Client: The target is endoribonuclease YbeY from a Phycisphaerales bacterium, possibly just one domain of it: MSATGLQFDLLDDTGRLGVACRAWITDRIQAVAAVLGMHGEIRVRVLDDQAMAAAHKEFLGVEGTTDVLTFDLQDREGATTEKPDILELGSYKDRSLFAIDSDILLCLDEALRHSTPGGYPVERELLLYVVHGVLHCLGWDDHEEAEAAAMHQLEDAVLKAVGVGPVFRLEA

The starting design is a 65-residue minibinder: MSDEEKLEAVEEELREYIDEHGIKANSEENYKEIRKIYREIAKEFGVDTRDYWFSFFEIVFGGLF

The predicted pose of the binder on its target:
Amino acid sequence: MSATGLQFDLLDDTGRLGVACRAWITDRIQAVAAVLGMHGEIRVRVLDDQAMAAAHKEFLGVEGTTDVLTFDLQDREGATTEKPDILELGSYKDRSLFAIDSDILLCLDEALRHSTPGGYPVERELLLYVVHGVLHCLGWDDHEEAEAAAMHQLEDAVLKAVGVGPVFRLEA
Amino acid sequence: MSDEEKLEAVEEELREYIDEHGIKANSEENYKEIRKIYREIAKEFGVDTRDYWFSFFEIVFGGLF
Repeated sequence: MSATGLQFDLLDDTGRLGVACRAWITDRIQAVAAVLGMHGEIRVRVLDDQAMAAAHKEFLGVEGTTDVLTFDLQDREGATTEKPDILELGSYKDRSLFAIDSDILLCLDEALRHSTPGGYPVERELLLYVVHGVLHCLGWDDHEEAEAAAMHQLEDAVLKAVGVGPVFRLEA
Repeated sequence: MSDEEKLEAVEEELREYIDEHGIKANSEENYKEIRKIYREIAKEFGVDTRDYWFSFFEIVFGGLF
């Protein structure tokens, strides 16, 4: 149920992610699941700009690439509005409160465009994209400015809780 | 049936379903419906969709990747 309560799979269509990078993402997502009290299944496919732009157009009718597309498959029969809250973040561990069942598409090229100037590894940016998609599945919405800001704060808090925070921004 | 033959049968049945119903994965609701049908077909053939979920994208998105 805990780390074994979340099944995480990643397929890299680009062939550009090394074994250590994929293992790191997988390991950190298990830590994220513990922090969020999350269980279920997440399936990630990593794409380049061209493939992501095609998926973006096909799924949403929008031209151009994007960073993440999330497909929430969990049956959420409108019963609850409860979602992870930054103020409660320390209380979720080991409680399996939030179910997830999601397919997530990530754009490696978009991740590189952010991580390279930022001076941190691309896998940190890819992890952020997965966390972003997960929070969207769990009820967060980033279309309105105030909620988007709160969602970003929660994303940062989750990343800090799993040891990914500012340590990756160590410029020599 | 070998695992490969089972997967081929699942894929074939999903394509038939999509074609028969004219369903496109152009909304979250439609994507969920197709994914649900895929899982039901896979269960019928004893195929673990976790191991083969990437073939679903090839069928639904028609070689976009």

Where do they meet?

Consultant: The binder's second and third helices and its tail lie against the target's strands and a neighbouring helix. There the target mixes hydrophobic residues, including Leu11, Phe71 and Leu73, with charged ones such as Arg43, Arg45 and Asp103. All the structures and binding effects here come from computational prediction, not laboratory measurement.

Client: Briefly, what does F54D do to binding?

Consultant: It has essentially no predicted effect. In the binder's third helix, Phe54 rests against target Leu11 and makes a backbone hydrogen bond to Arg45. Aspartate still touches Leu11 and forms a salt bridge with Arg45, but sits near the target's negative Asp13. Attraction and repulsion may cancel. We keep the starting design.

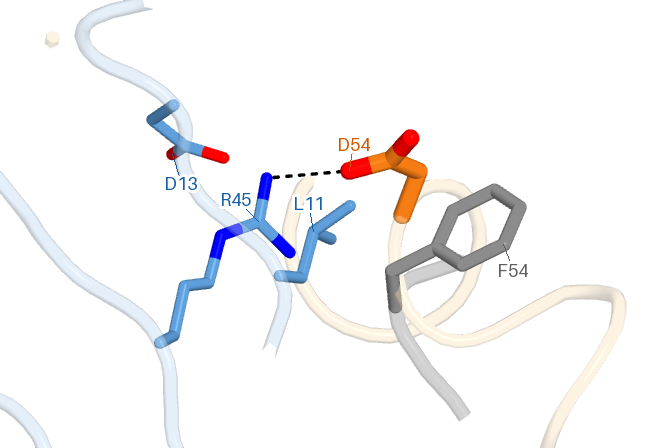
F54D beside target Leu11, Asp13 and Arg45, with the old side chain gray, the new one orange and target residues blue. Only one of the repeated predictions is pictured each time, with dashes for its possible hydrogen bonds; the text follows the consensus of the predictions, so the two can differ.

Client: Imagine a version differing only by G62P. How does its affinity compare?

Consultant: Predicted affinity is higher. Neither residue makes steady target contact from this spot in the binder's tail. Nearby, binder Leu64 trades target Glu58 for Ala51, while binder Phe65 leaves Arg45 and binder Arg50 loses its hydrogen bond to Gln7. Proline restricts the backbone, so it may hold the tail in a useful shape. This becomes the best design so far.

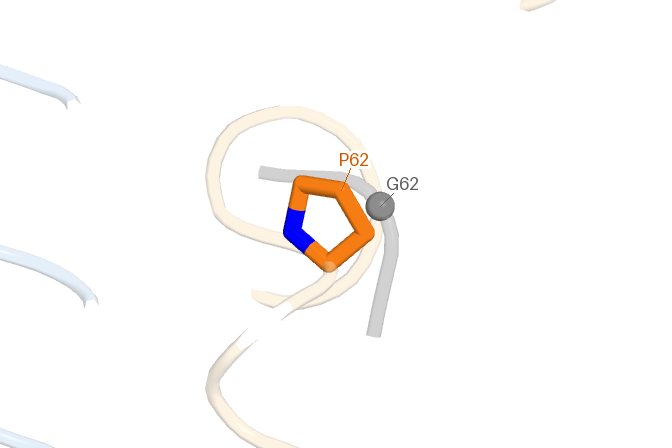
G62P, with no target residue close enough to be drawn.

Client: Say we engineer in Y31Q+K32V+R50L. Gain, loss or no real change?

Consultant: A large predicted loss, and the model cannot place the mutant reliably. Before the edits, Tyr31 in the binder's second helix nestles against target Phe71 and Leu73 and hydrogen-bonds to Asp103. Binder Lys32 touches Leu73 and bonds to the Gln74 backbone, while Arg50, in the third helix, only grazes the target. Losing the second-helix contacts could explain it, but no single edit can be blamed. We discard the set.

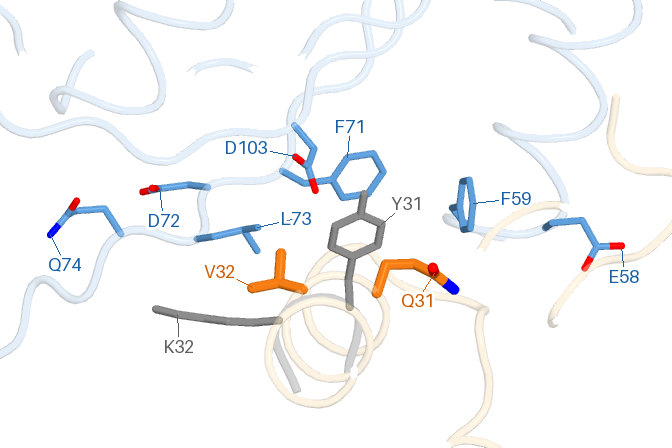
Y31Q+K32V, with target residues including Phe71, Leu73, Gln74 and Asp103.

Client: What about E28Q and binding?

Consultant: It improves in the prediction. Glu28, in the binder's second helix, puts a negative charge near target Asp72. Glutamine is similar in size but neutral, and its amide can donate hydrogen bonds. It bonds to the backbone of target Thr70 and Asp72 and leans on Phe59, apparently turning repulsion into attraction. We carry it forward.

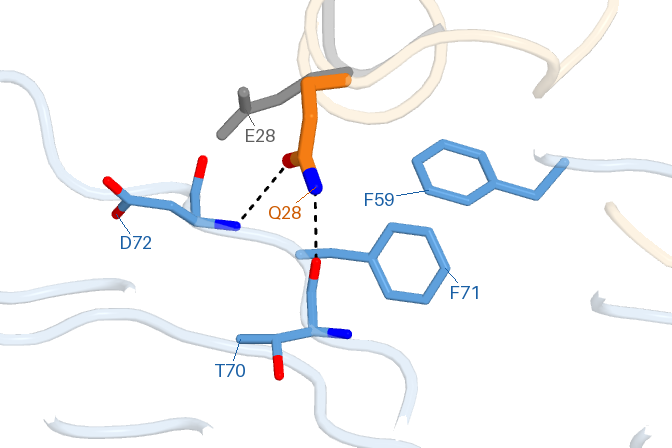
E28Q among target Phe59, Thr70, Phe71 and Asp72.

Client: How would a mutant with R35H compare with the best design so far?

Consultant: Its computed affinity is roughly unchanged. Arg35, in the binder's second helix, touches target Leu73 and forms a salt bridge with Asp103, but also crowds the positive Arg43. Histidine retains only the Leu73 contact, so a helpful and an unhelpful charge interaction may be disappearing together. We don't adopt it.

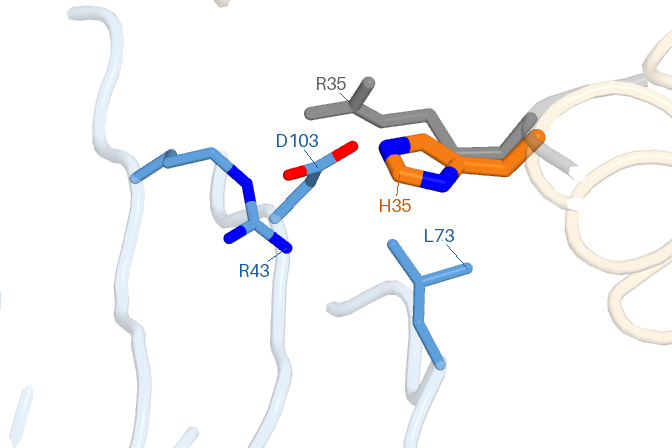
R35H near target Arg43, Leu73 and Asp103.

Client: Suppose we introduce F56L. Gain, loss or neither?

Consultant: A predicted loss. Phe56, in the binder's third helix, only brushes target Asp103, and leucine makes no lasting contact. That hardly explains the result, though the ring might support the binder's own fold. Phe56 stays.

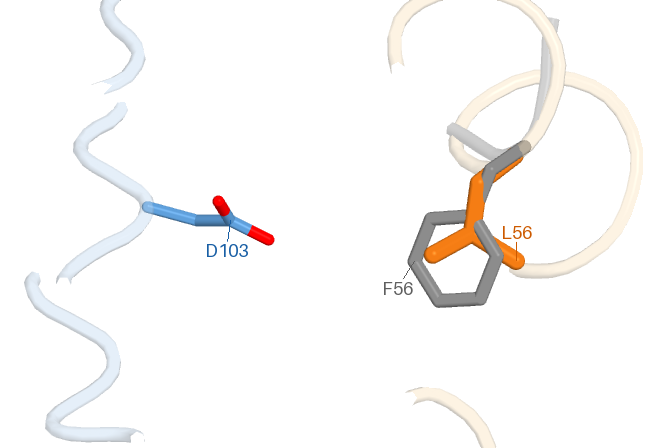
F56L with target Asp103.

Client: And the effect of F57L?

Consultant: It is predicted to improve binding. One position along, binder Phe57 lies against target Arg45 and Leu105, and leucine keeps both partners. Binder Phe61 gains target Ala55, while binder Leu64 loses Ala54 and Ala55 and binder Arg50 slips off Glu41. The smaller side chain may fit more comfortably, although the contacts show no clear advantage. This is now the best design so far.

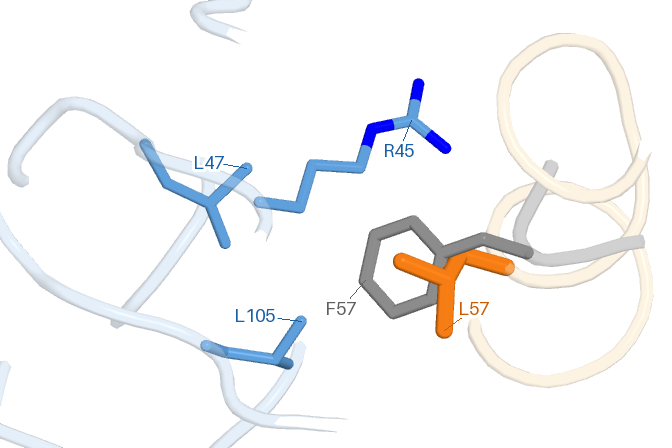
F57L beside target Arg45, Leu47 and Leu105.

Client: Picture that design with R35N. How does affinity compare?

Consultant: It is higher in the model, so we keep the edit. Asparagine holds on to target Leu73 while shedding both the Asp103 salt bridge and the repulsion from Arg43. Histidine did the same without benefit, so charge removal cannot be the whole explanation. The smaller residue may let the interface settle: binder Arg50, Leu64 and Phe65 regain target Glu41, Ala55 and Arg45, respectively, though binder Gln28 loses Phe71 and binder Phe61 loses Ala55.

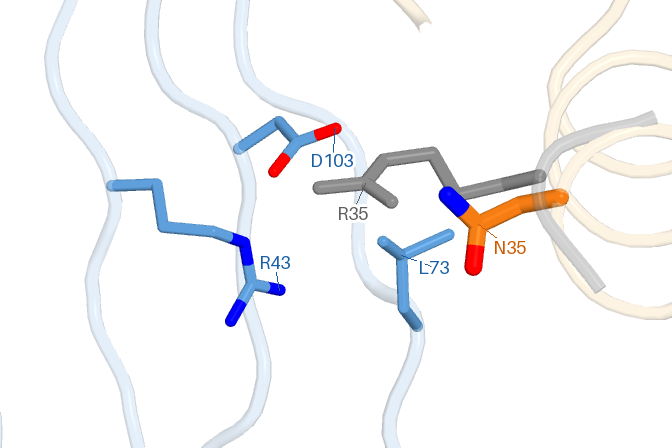
R35N near target Arg43, Leu73 and Asp103.

Client: Say we make Y31F. Do we gain or lose anything?

Consultant: We lose predicted affinity. Phenylalanine preserves the ring against target Phe71 and Leu73, but lacks the hydroxyl that hydrogen-bonds to Asp103. Binder Leu57 also parts from target Leu105. The hydroxyl therefore seems to matter, and we retain tyrosine.

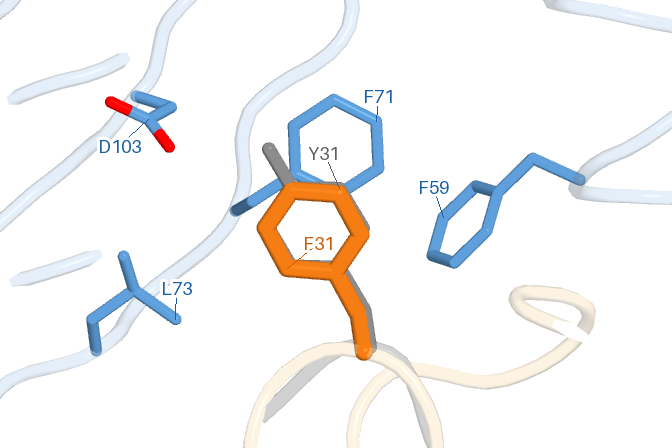
Y31F among target Phe59, Phe71, Leu73 and Asp103.

Client: In short, what does A25E do?

Consultant: It badly impairs modelled binding. Ala25, in the loop before the binder's second helix, skims target Glu58 and Phe59; glutamate makes no stable contact. Binder Asn26 picks up those two residues, but binder Gln28 loses Phe59 and its bond to the Asp72 backbone. A longer, negative side chain near target Glu58 may push the loop out of place. We leave it out.

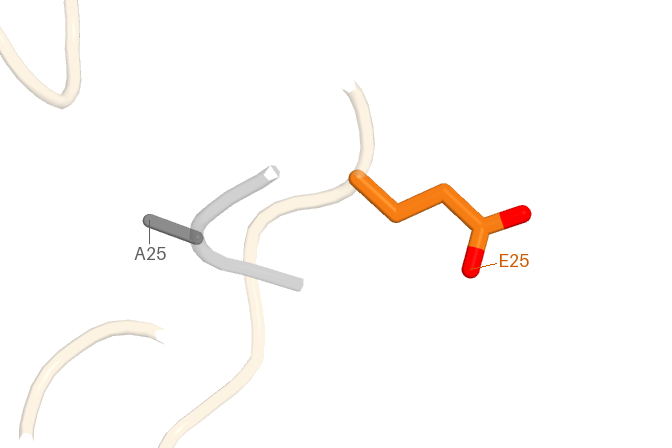
A25E, with the old binder laid onto the new pose and no target residue near enough to be drawn.

Client: Imagine Y31N as the only difference. Where does affinity end up?

Consultant: Far lower, by prediction. Asparagine scarcely reaches target Phe71 and Leu73, and the Asp103 hydrogen bond disappears. The binder shifts: its Lys32 gains a salt bridge with target Asp72, but its Gln28 leaves Phe59 and its Phe54 lets go of Leu11 and Arg45. Together with Y31F, this suggests the ring anchors the pose and the hydroxyl adds to it. Tyr31 stays.

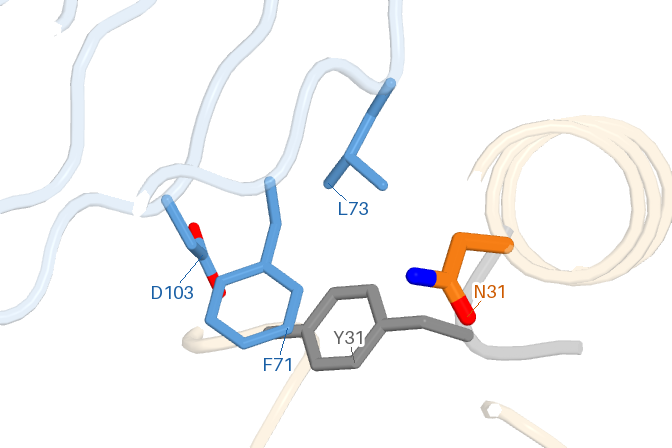
Y31N with target Phe71, Leu73 and Asp103.

Client: If we build in S27Y, is that a gain, a loss or no change?

Consultant: A large computed loss. Ser27, in the loop just ahead of the binder's second helix, is barely within reach of target Phe59. Tyrosine presses against it, and the binder's tail gains contacts too. However, binder Gln28 loses its bond to the Asp72 backbone, binder Phe54 its backbone bond to Arg45, and binder Trp53 its contact with Asp9. The bulky ring seems to disturb more than it adds, so we drop it.

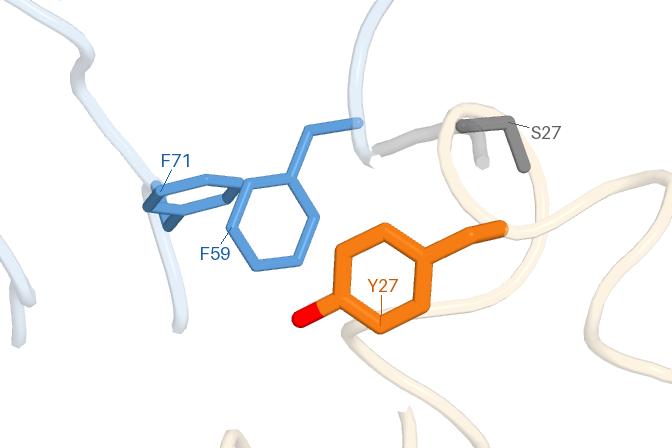
S27Y beside target Phe59 and Phe71.

Client: Briefly, W53F and binding?

Consultant: The prediction is weaker binding. Trp53, in the binder's third helix, spreads across target Asp9, Leu11, Arg43, Val44 and Arg45. Phenylalanine keeps Arg43 through Arg45 and picks up Asp103, but gives up Asp9 and Leu11. Spanning these strands probably takes the larger ring system, so tryptophan remains.

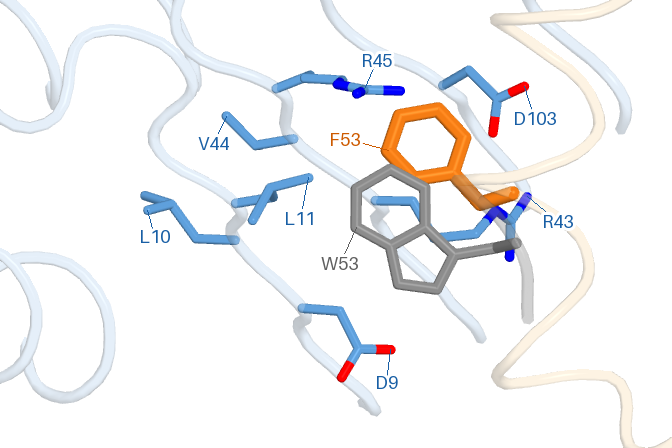
W53F against target residues including Asp9, Leu11, Arg43, Val44 and Arg45.

Client: How does a version with L64I compare?

Consultant: Its expected affinity is comparable. Leu64, in the binder's tail, covers target Leu47, Ala51, Ala54 and Ala55. Isoleucine keeps the alanines and exchanges Leu47 for Glu58, while binder Phe65 gains target Leu105. This shallow helical patch seems to accept either hydrophobic shape. The best design so far is unchanged.

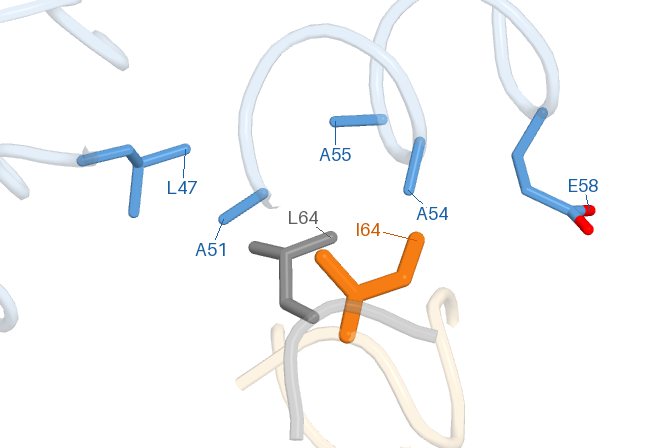
L64I near target Leu47, Ala51, Ala54, Ala55 and Glu58.

Client: Say we engineer P62Y. Gain, loss or no real change?

Consultant: A large loss in the model. Neither side chain holds a steady contact with the target, so contacts don't explain it. Proline is favored over both glycine and tyrosine here, which fits a role in shaping the tail. We keep Pro62.

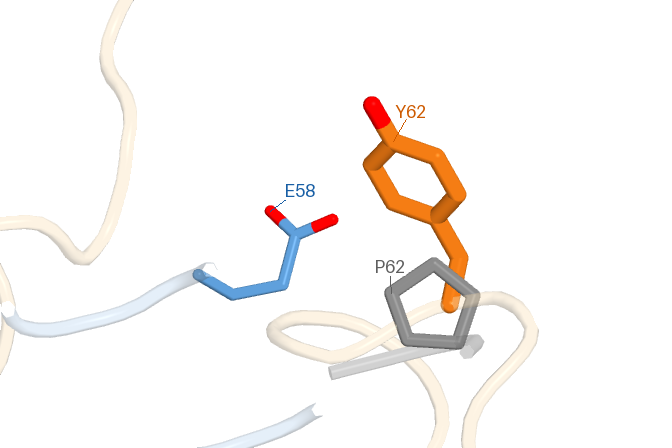
P62Y with target Glu58.

Client: What does T49Y+F54G+L64V do to binding?

Consultant: It improves predicted binding, and we keep the set. In the binder's third helix, Thr49 has no steady partner, whereas tyrosine reaches far enough to hydrogen-bond to target Glu41. Binder Gly54 gives up Leu11 but preserves the backbone bond to Arg45, which needs no side chain. In the tail, Val64 loses target Leu47 but still covers the alanines. Binder Arg50 also gains a salt bridge with Glu41, and binder Trp53 a hydrogen bond to Asp9. These polar links may outweigh the lost packing, but no edit can be credited alone.

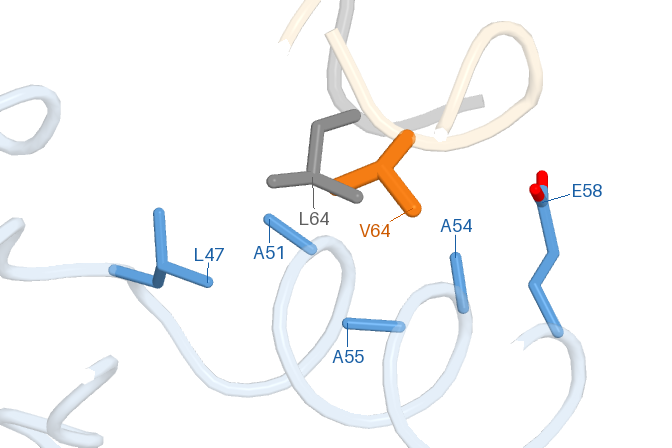
L64V near target Leu47, Ala51, Ala54, Ala55 and Glu58.

Client: Which design is best overall?

Consultant: That last mutant, carrying E28Q+R35N+T49Y+F54G+F57L+G62P+L64V. It is predicted to bind far better than the starting design, with a confidently modelled interface. Its sequence is: MSDEEKLEAVEEELREYIDEHGIKANSQENYKEINKIYREIAKEFGVDYRDYWGSFLEIVFPGVF

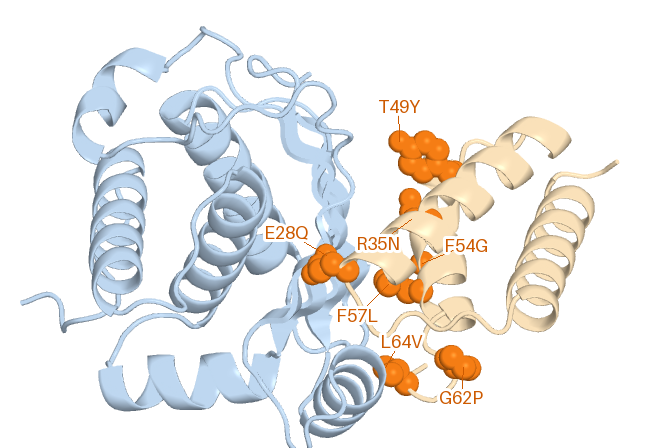
The final complex, with the target pale blue, the binder pale orange and side chains that differ from the start shown as orange spheres.

Client: So what does this target want from a binder?

Consultant: The predictions favor two aromatic anchors on the binder. Tyr31 offers a ring to target Phe71 and Leu73 and a hydroxyl to Asp103, while Trp53 spans the strands from Asp9 to Arg45. Around them, they favor neutral amides at binder positions 28 and 35, leucine at 57 against target Arg45 and Leu105, and phenylalanine at 56. The tail does best with proline at 62 and accepts an aliphatic residue at 64 over the target's alanines.

Binder Tyr49 and Arg50 engaging target Glu41, with glycine at 54, are supported only as part of a combination. Salt bridges from binder Arg39 to target Asp101 and binder Glu58 to target Arg45 persist, but their importance is untested.

The predictions argue against shrinking either anchor, placing negative charge by target Asp72, or putting glutamate at binder position 25 or tyrosine at 27, where small residues appear to protect the hydrogen bonding of Gln28.